The target was a KaiB domain-containing protein from Pseudomonadota.

Target sequence: MSRSRNPDKASGTAATTVVVMRLYIAGSAPNSIQAIANLEAICREHLKGIHKLEIVDILEQPQRAMADGVLVTPSLTKVSPLPAANVVGNLNDKNKVLLALGIKGKVA

Starting minibinder: SEEESRRILRRHDRGDPRPVLREWVRRMPGVLVERARETADIVLRNGPEDPALAAMTGSPAEIRLSFKTLYLAMISQ

Structure prediction before any mutation:
Amino acid sequence: MSRSRNPDKASGTAATTVVVMRLYIAGSAPNSIQAIANLEAICREHLKGIHKLEIVDILEQPQRAMADGVLVTPSLTKVSPLPAANVVGNLNDKNKVLLALGIKGKVA
Amino acid sequence: SEEESRRILRRHDRGDPRPVLREWVRRMPGVLVERARETADIVLRNGPEDPALAAMTGSPAEIRLSFKTLYLAMISQ
């Protein structure tokens, strides 16, 4: 049984936070291509081995975008951990993306 | 209607994506994530060539592609 539960996903070896993301794109449109590149670089630099990224092409699966309330591509949705968040655009503002993903490294 | 959808798509294909966007927002008002709604509001208010959109989502052509793609899916299903 593989449900998204907040507490138990990352209690193992990786950081306790596995960031689950979905990126909606529109085929090979320029900003969609750029968003993929930018997000993959962010994941490599900050989330290596502790993320799950699904790329959804609205040209192939428009119904998924509609169900998730996505109208504009590229659109990044953080599915978990809570709180949920979303960022639209080509994701060139790395700090905005990091903040939305909750990986800015704040310590209280 | 089919006739209305054809008129809306014609406007979109001529470079004005706002009719398609209005129909999308009208039919699915509670579905849009907040950032998509903000982008839609900019397009509806200022048009697809507003400089804020270029910095955020890209060219008018990419905006038109995503709007048209989702609109076609909406009316086809």

All structures here were generated by computer, and their effects on binding were predicted rather than measured.

## Variant 1: T39M/E62W

We begin with T39M/E62W. The binder's Thr39 touched target Val72, while its Glu62 hydrogen-bonded to target Asn31 and Ser32. The change seemed to hurt predicted binding badly, and the starting design stayed. No reliable pose emerged. Losing the glutamate's hydrogen bonds was a plausible cause, though either mutation could have been responsible.

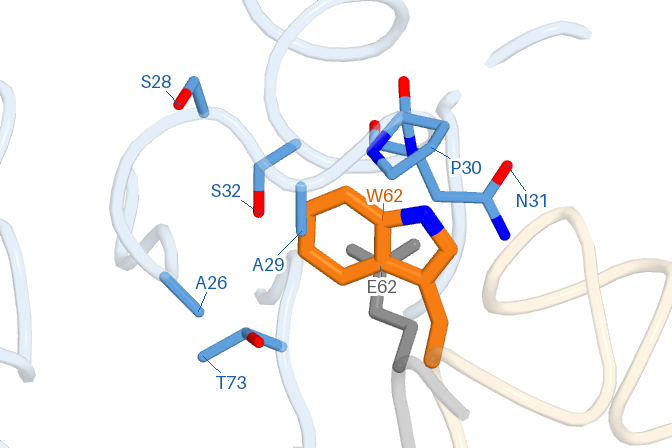
E62W overlaid on the earlier pose near target Asn31 and Ser32, with the old side chain gray, the new one orange and target residues blue. The close-ups each come from a single predicted structure, whose polar contacts are dashed; the text goes by what most predictions agree on, which may be fewer bonds.

## Variant 2: T57G

Binder Thr57, in a loop, hydrogen-bonded through its backbone to target Asn31. Here's what T57G did: it raised predicted affinity, and it was kept. That bond survived, and binder Glu62 gained one to target Asn31, although binder Val33 lost its backbone bond to target Gly69. Glycine's flexibility may have let the loop settle more comfortably.

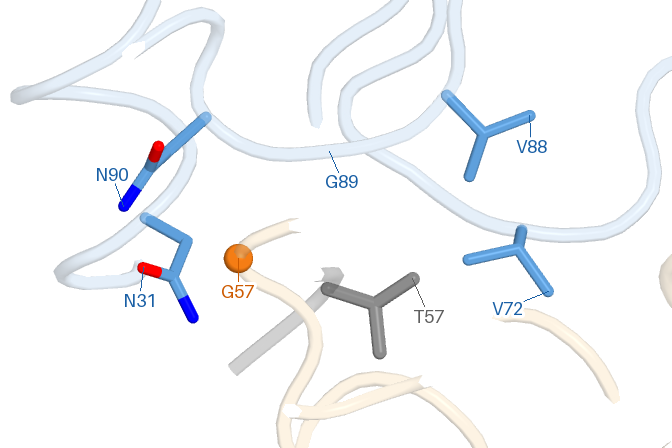
T57G beside target Asn31, Gly89 and Asn90.

## Variant 3: S66F

In the binder's fifth helix, Ser66 lay against target Val72 and hydrogen-bonded to the backbone of target Leu71. Following S66F, the binder was predicted to bind far less tightly than the best design so far. It could not be placed with confidence. Phenylalanine's side chain lacked the hydroxyl and was probably too large here.

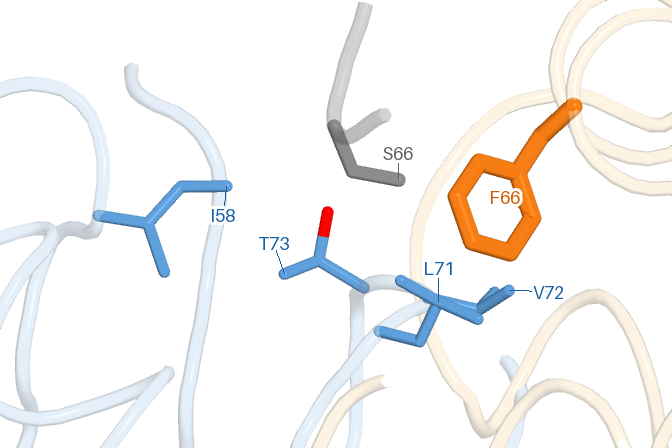
S66F overlaid on the earlier pose, near target Leu71, Val72 and Thr73.

## Variant 4: A36T/A73Y

A36T/A73Y enlarged two helical binder alanines: Ala36, against target Leu71, and Ala73, against target Pro62. The pair appeared highly detrimental to predicted binding and was dropped. There was no convincing complex to inspect. Crowding at either site was possible, but the effects could not be separated.

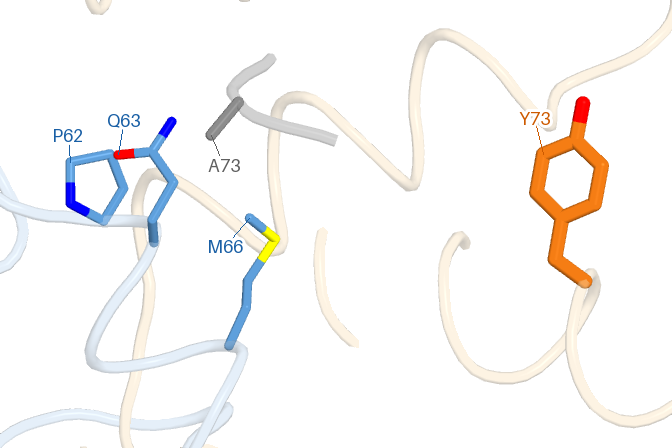
A73Y superimposed on the earlier pose, with target Pro62, Gln63 and Met66.

## Variant 5: E62K

E62K reversed the charge of binder Glu62, which touched target Ala29 and hydrogen-bonded to both backbone and side chain of target Asn31. Given this mutation, the variant was expected to bind far worse than the best design so far. Its pose was uncertain. A carboxylate can accept hydrogen bonds at the start of a target helix, a role lysine presumably could not fill.

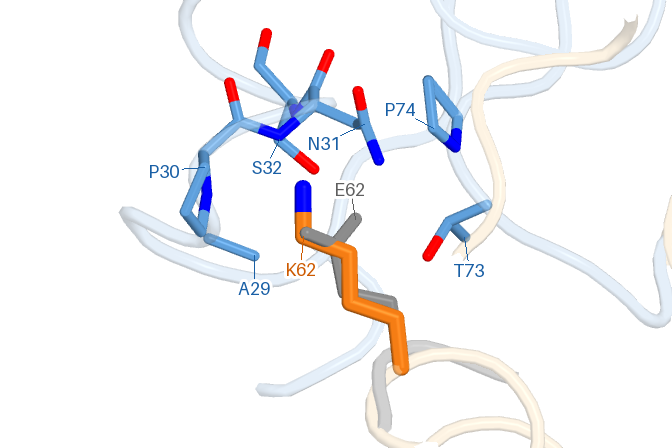
E62K laid onto the earlier pose, beside target Ala29, Asn31 and Ser32.

## Variant 6: R35A

Now consider Arg35, in the binder's third helix, which touched target Asp68. When R35A was assessed, its computed binding was stronger, making it the best design so far. Ala35 rested on target Asn86 and Val88, and binder Val33 regained its backbone bond to target Gly69. A short side chain apparently fitted better against this target strand, outweighing any charge attraction lost.

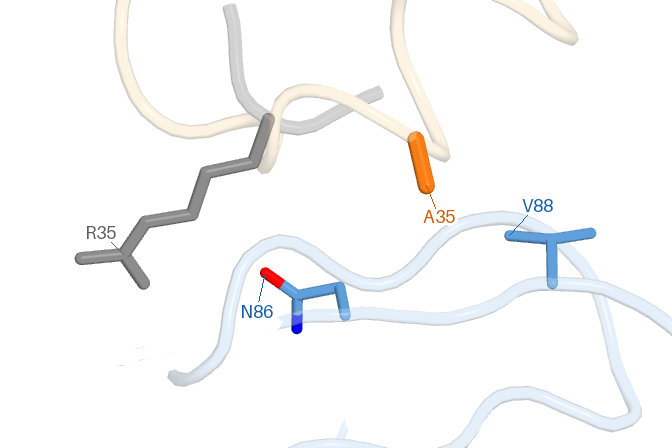
R35A near target Asn86 and Val88, with the old binder laid onto the new pose.

## Variant 7: T39N

A turn along that helix, binder Thr39 still touched target Val72. The T39N change seemed to damage predicted binding severely and was discarded. No dependable pose remained. Asparagine, more polar and lacking threonine's methyl group, was probably a poor partner for valine.

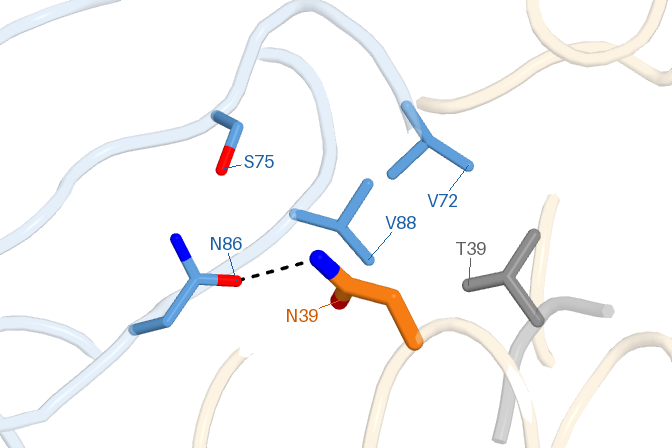
T39N with target Val72, Asn86 and Val88.

## Variant 8: V33T

The binder's loop residue Val33 touched target Gly69 and Asn86, sharing a backbone hydrogen bond with the glycine. What did V33T do? It left predicted affinity about the same, so valine stayed. Threonine made the same contacts, likely because its shape resembled valine's and the bond needed only backbone atoms.

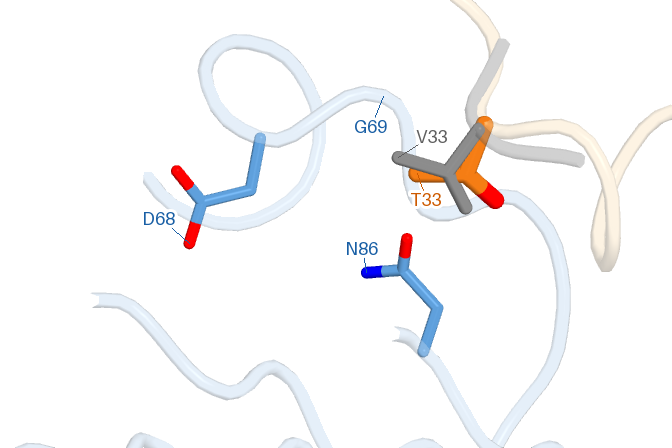
V33T beside target Asp68, Gly69 and Asn86.

## Variant 9: M56A

Met56, in the binder's fourth helix, shared a backbone hydrogen bond with target Asn90. Following M56A, the binder was predicted to hold on about as tightly as before, and methionine was retained. Alanine lost that bond and only grazed the target around Gly89, suggesting that neither the bond nor the long side chain was essential.

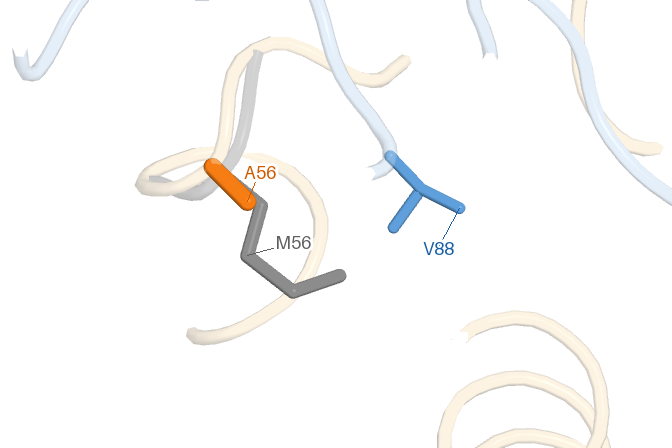
M56A next to target Val88.

## Variant 10: F67Y

F67Y added a hydroxyl to binder Phe67, which rested on target Leu71 and Val72 from the fifth helix. It appeared very harmful to modelled binding and was not kept. Tyrosine retained only the Leu71 contact, and binder Ala55 and Met56 lost backbone bonds to target Asn92 and Asn90. Placing a polar group in these greasy surroundings may have been costly.

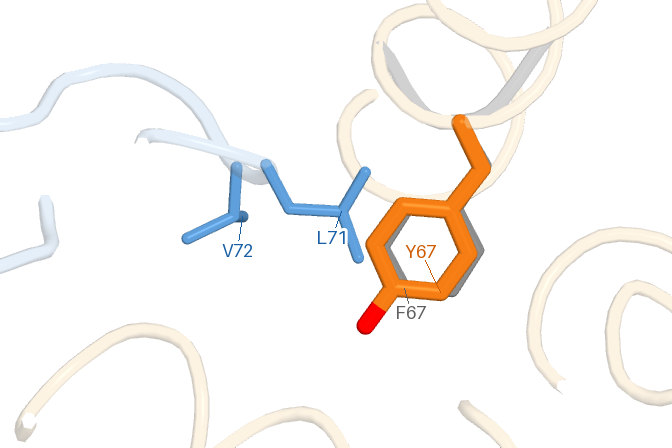
F67Y with target Leu71 and Val72.

## Variant 11: M74L

Farther along, binder Met74 leaned on target Met66. Given M74L, binding was expected to fall far short of the best design so far. No trustworthy pose was available to explain this. Perhaps branched leucine could not fit where flexible methionine had.

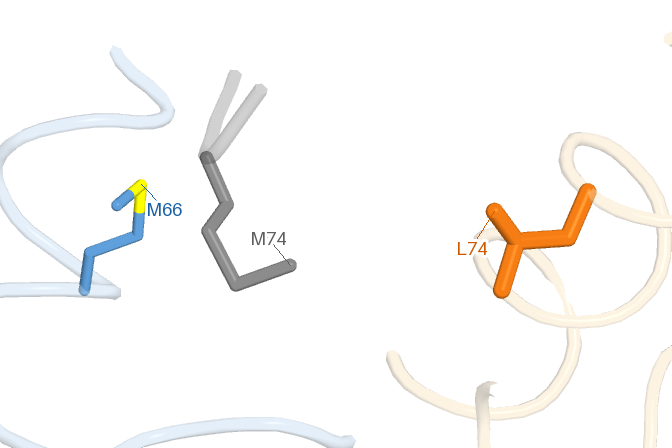
M74L overlaid on the earlier pose, beside target Met66.

## Variant 12: G58L

Back in the loop before that helix, binder Gly58 only brushed target Asn31. For the G58L variant, predicted binding was stronger than for the best design so far, and the mutation was carried forward. Leucine reached target Val72, Val88 and Gly89, while binder Met56 also picked up Val88. Covering this hydrophobic patch likely supplied the gain.

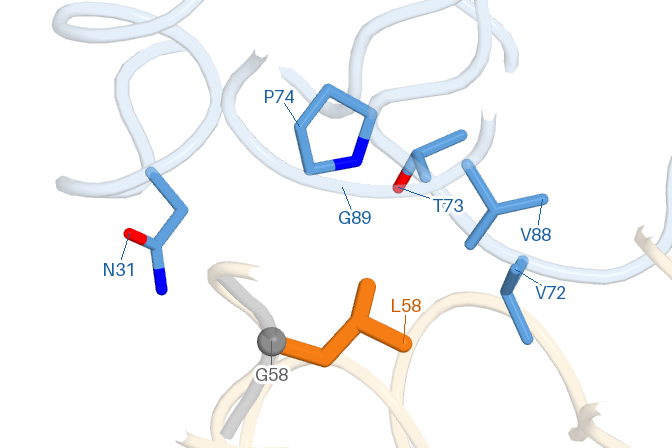
G58L among target Asn31, Val72, Val88 and Gly89.

## Variant 13: A40I/L70F

A40I/L70F altered two binder helices. Ala40 had scarcely reached target Leu71, while Leu70 sat against target Pro62 and Leu71. The change seemed to hurt predicted binding and was set aside. Ile40 met Leu71, and Phe70 added target Ile58, Ala65, Met66 and Val70, but binder Leu32, Ala35 and Ser66 lost contacts. The extra bulk may have pushed other parts of the interface apart.

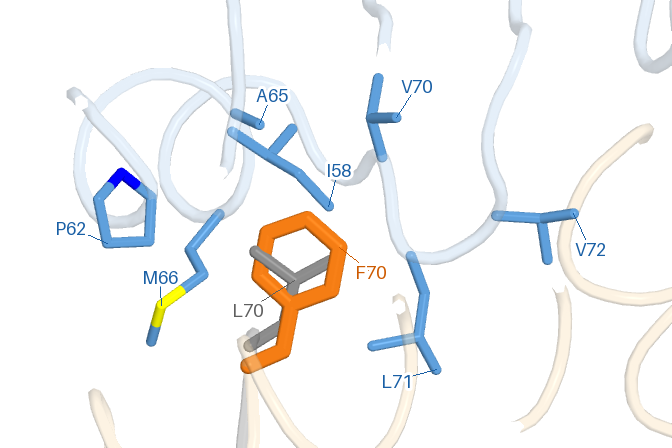
L70F surrounded by target Ile58, Pro62, Met66 and Leu71.

## Variant 14: W24L/T39V

Trp24, in the binder's second helix, covered target Met66 and Leu71, and binder Thr39 touched target Val72. Here's what W24L/T39V did: it increased computed affinity, and both mutations were kept. Leu24 held Leu71, Val39 held Val72, and binder Met28 gained target Gly69 and Leu71. Leucine may have made room for Met28, and valine may have suited its nonpolar neighbor, but neither was tested alone.

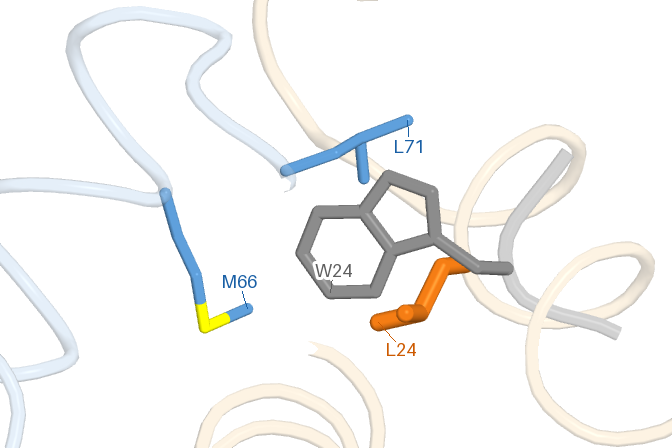
W24L beside target Met66 and Leu71.

## Variant 15: Q77D

At the binder's C-terminus, Gln77 made only glancing contact with target Gln63. Following Q77D, predicted binding was about as tight as before, so glutamine remained. Aspartate found no consistent partner, suggesting that this position contributed little.

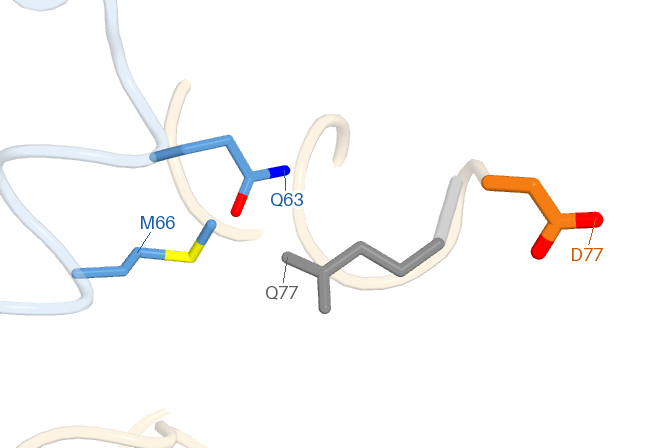
Q77D with target Gln63 and Met66.

## Variant 16: V33N/A35K

Binder Val33 and Ala35 hydrogen-bonded through their backbones to target Gly69 and Asn86, respectively, and Ala35 also touched target Val88. V33N/A35K appeared strongly detrimental to predicted binding and was dropped. The binder adopted a different pose, with neither new residue in steady contact. Lysine may have revived the drawback of a long, charged side chain at position 35, though asparagine could also have been to blame.

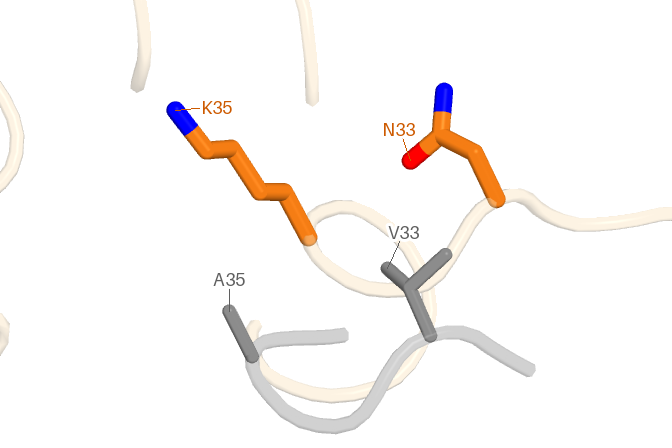
V33N/A35K with the old binder laid onto the new pose and no target residue near enough to draw.

## Variant 17: F67L

Binder Phe67 still lay against target Leu71 and Val72. Given F67L, the variant was expected to roughly equal the best design so far in binding, and phenylalanine stayed. Leucine touched only Leu71, just as tyrosine had. Tyrosine's penalty therefore probably came from its hydroxyl rather than simply from losing Val72.

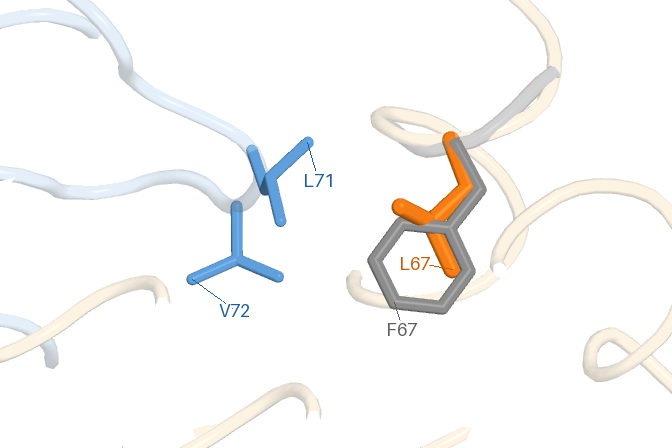
F67L with target Leu71 and Val72.

## What the predictions favored

The best design overall was variant 14, carrying W24L/R35A/T39V/T57G/G58L. It had a confidently modelled interface and was predicted to bind far better than the start.

Final sequence: SEEESRRILRRHDRGDPRPVLRELVRRMPGVLVEAAREVADIVLRNGPEDPALAAMGLSPAEIRLSFKTLYLAMISQ

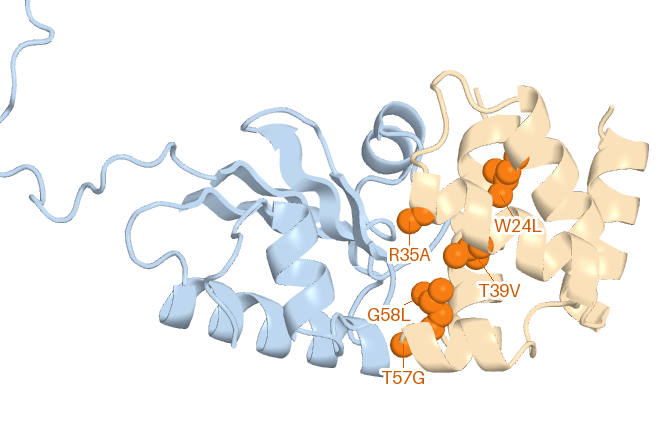
The final complex, with the target pale blue, the binder pale orange and side chains that differ from the start as orange spheres.

So what did this target want? The predictions favored nonpolar cover for target Leu71 and Val72, supplied by binder Leu24, Met28, Leu32, Ala36, Val39, Leu58, Leu70 and either phenylalanine or leucine at 67. Around that core, they favored binder Glu62 hydrogen-bonding to target Asn31, a small Ser66 bonding to target Thr73, and Met74, although its contact with target Met66 was not evident in the final model.

They also preferred alanine at binder position 35 and glycine at 57, where the backbone made the hydrogen bonds. Binder positions 33, 56 and 77 tolerated threonine, alanine and aspartate, respectively. The things to avoid in the binder were a positive charge at 62, a large ring at 66, added polarity at 39 or 67 and, on the weaker evidence of paired mutations, extra bulk at 36, 40, 70 and 73.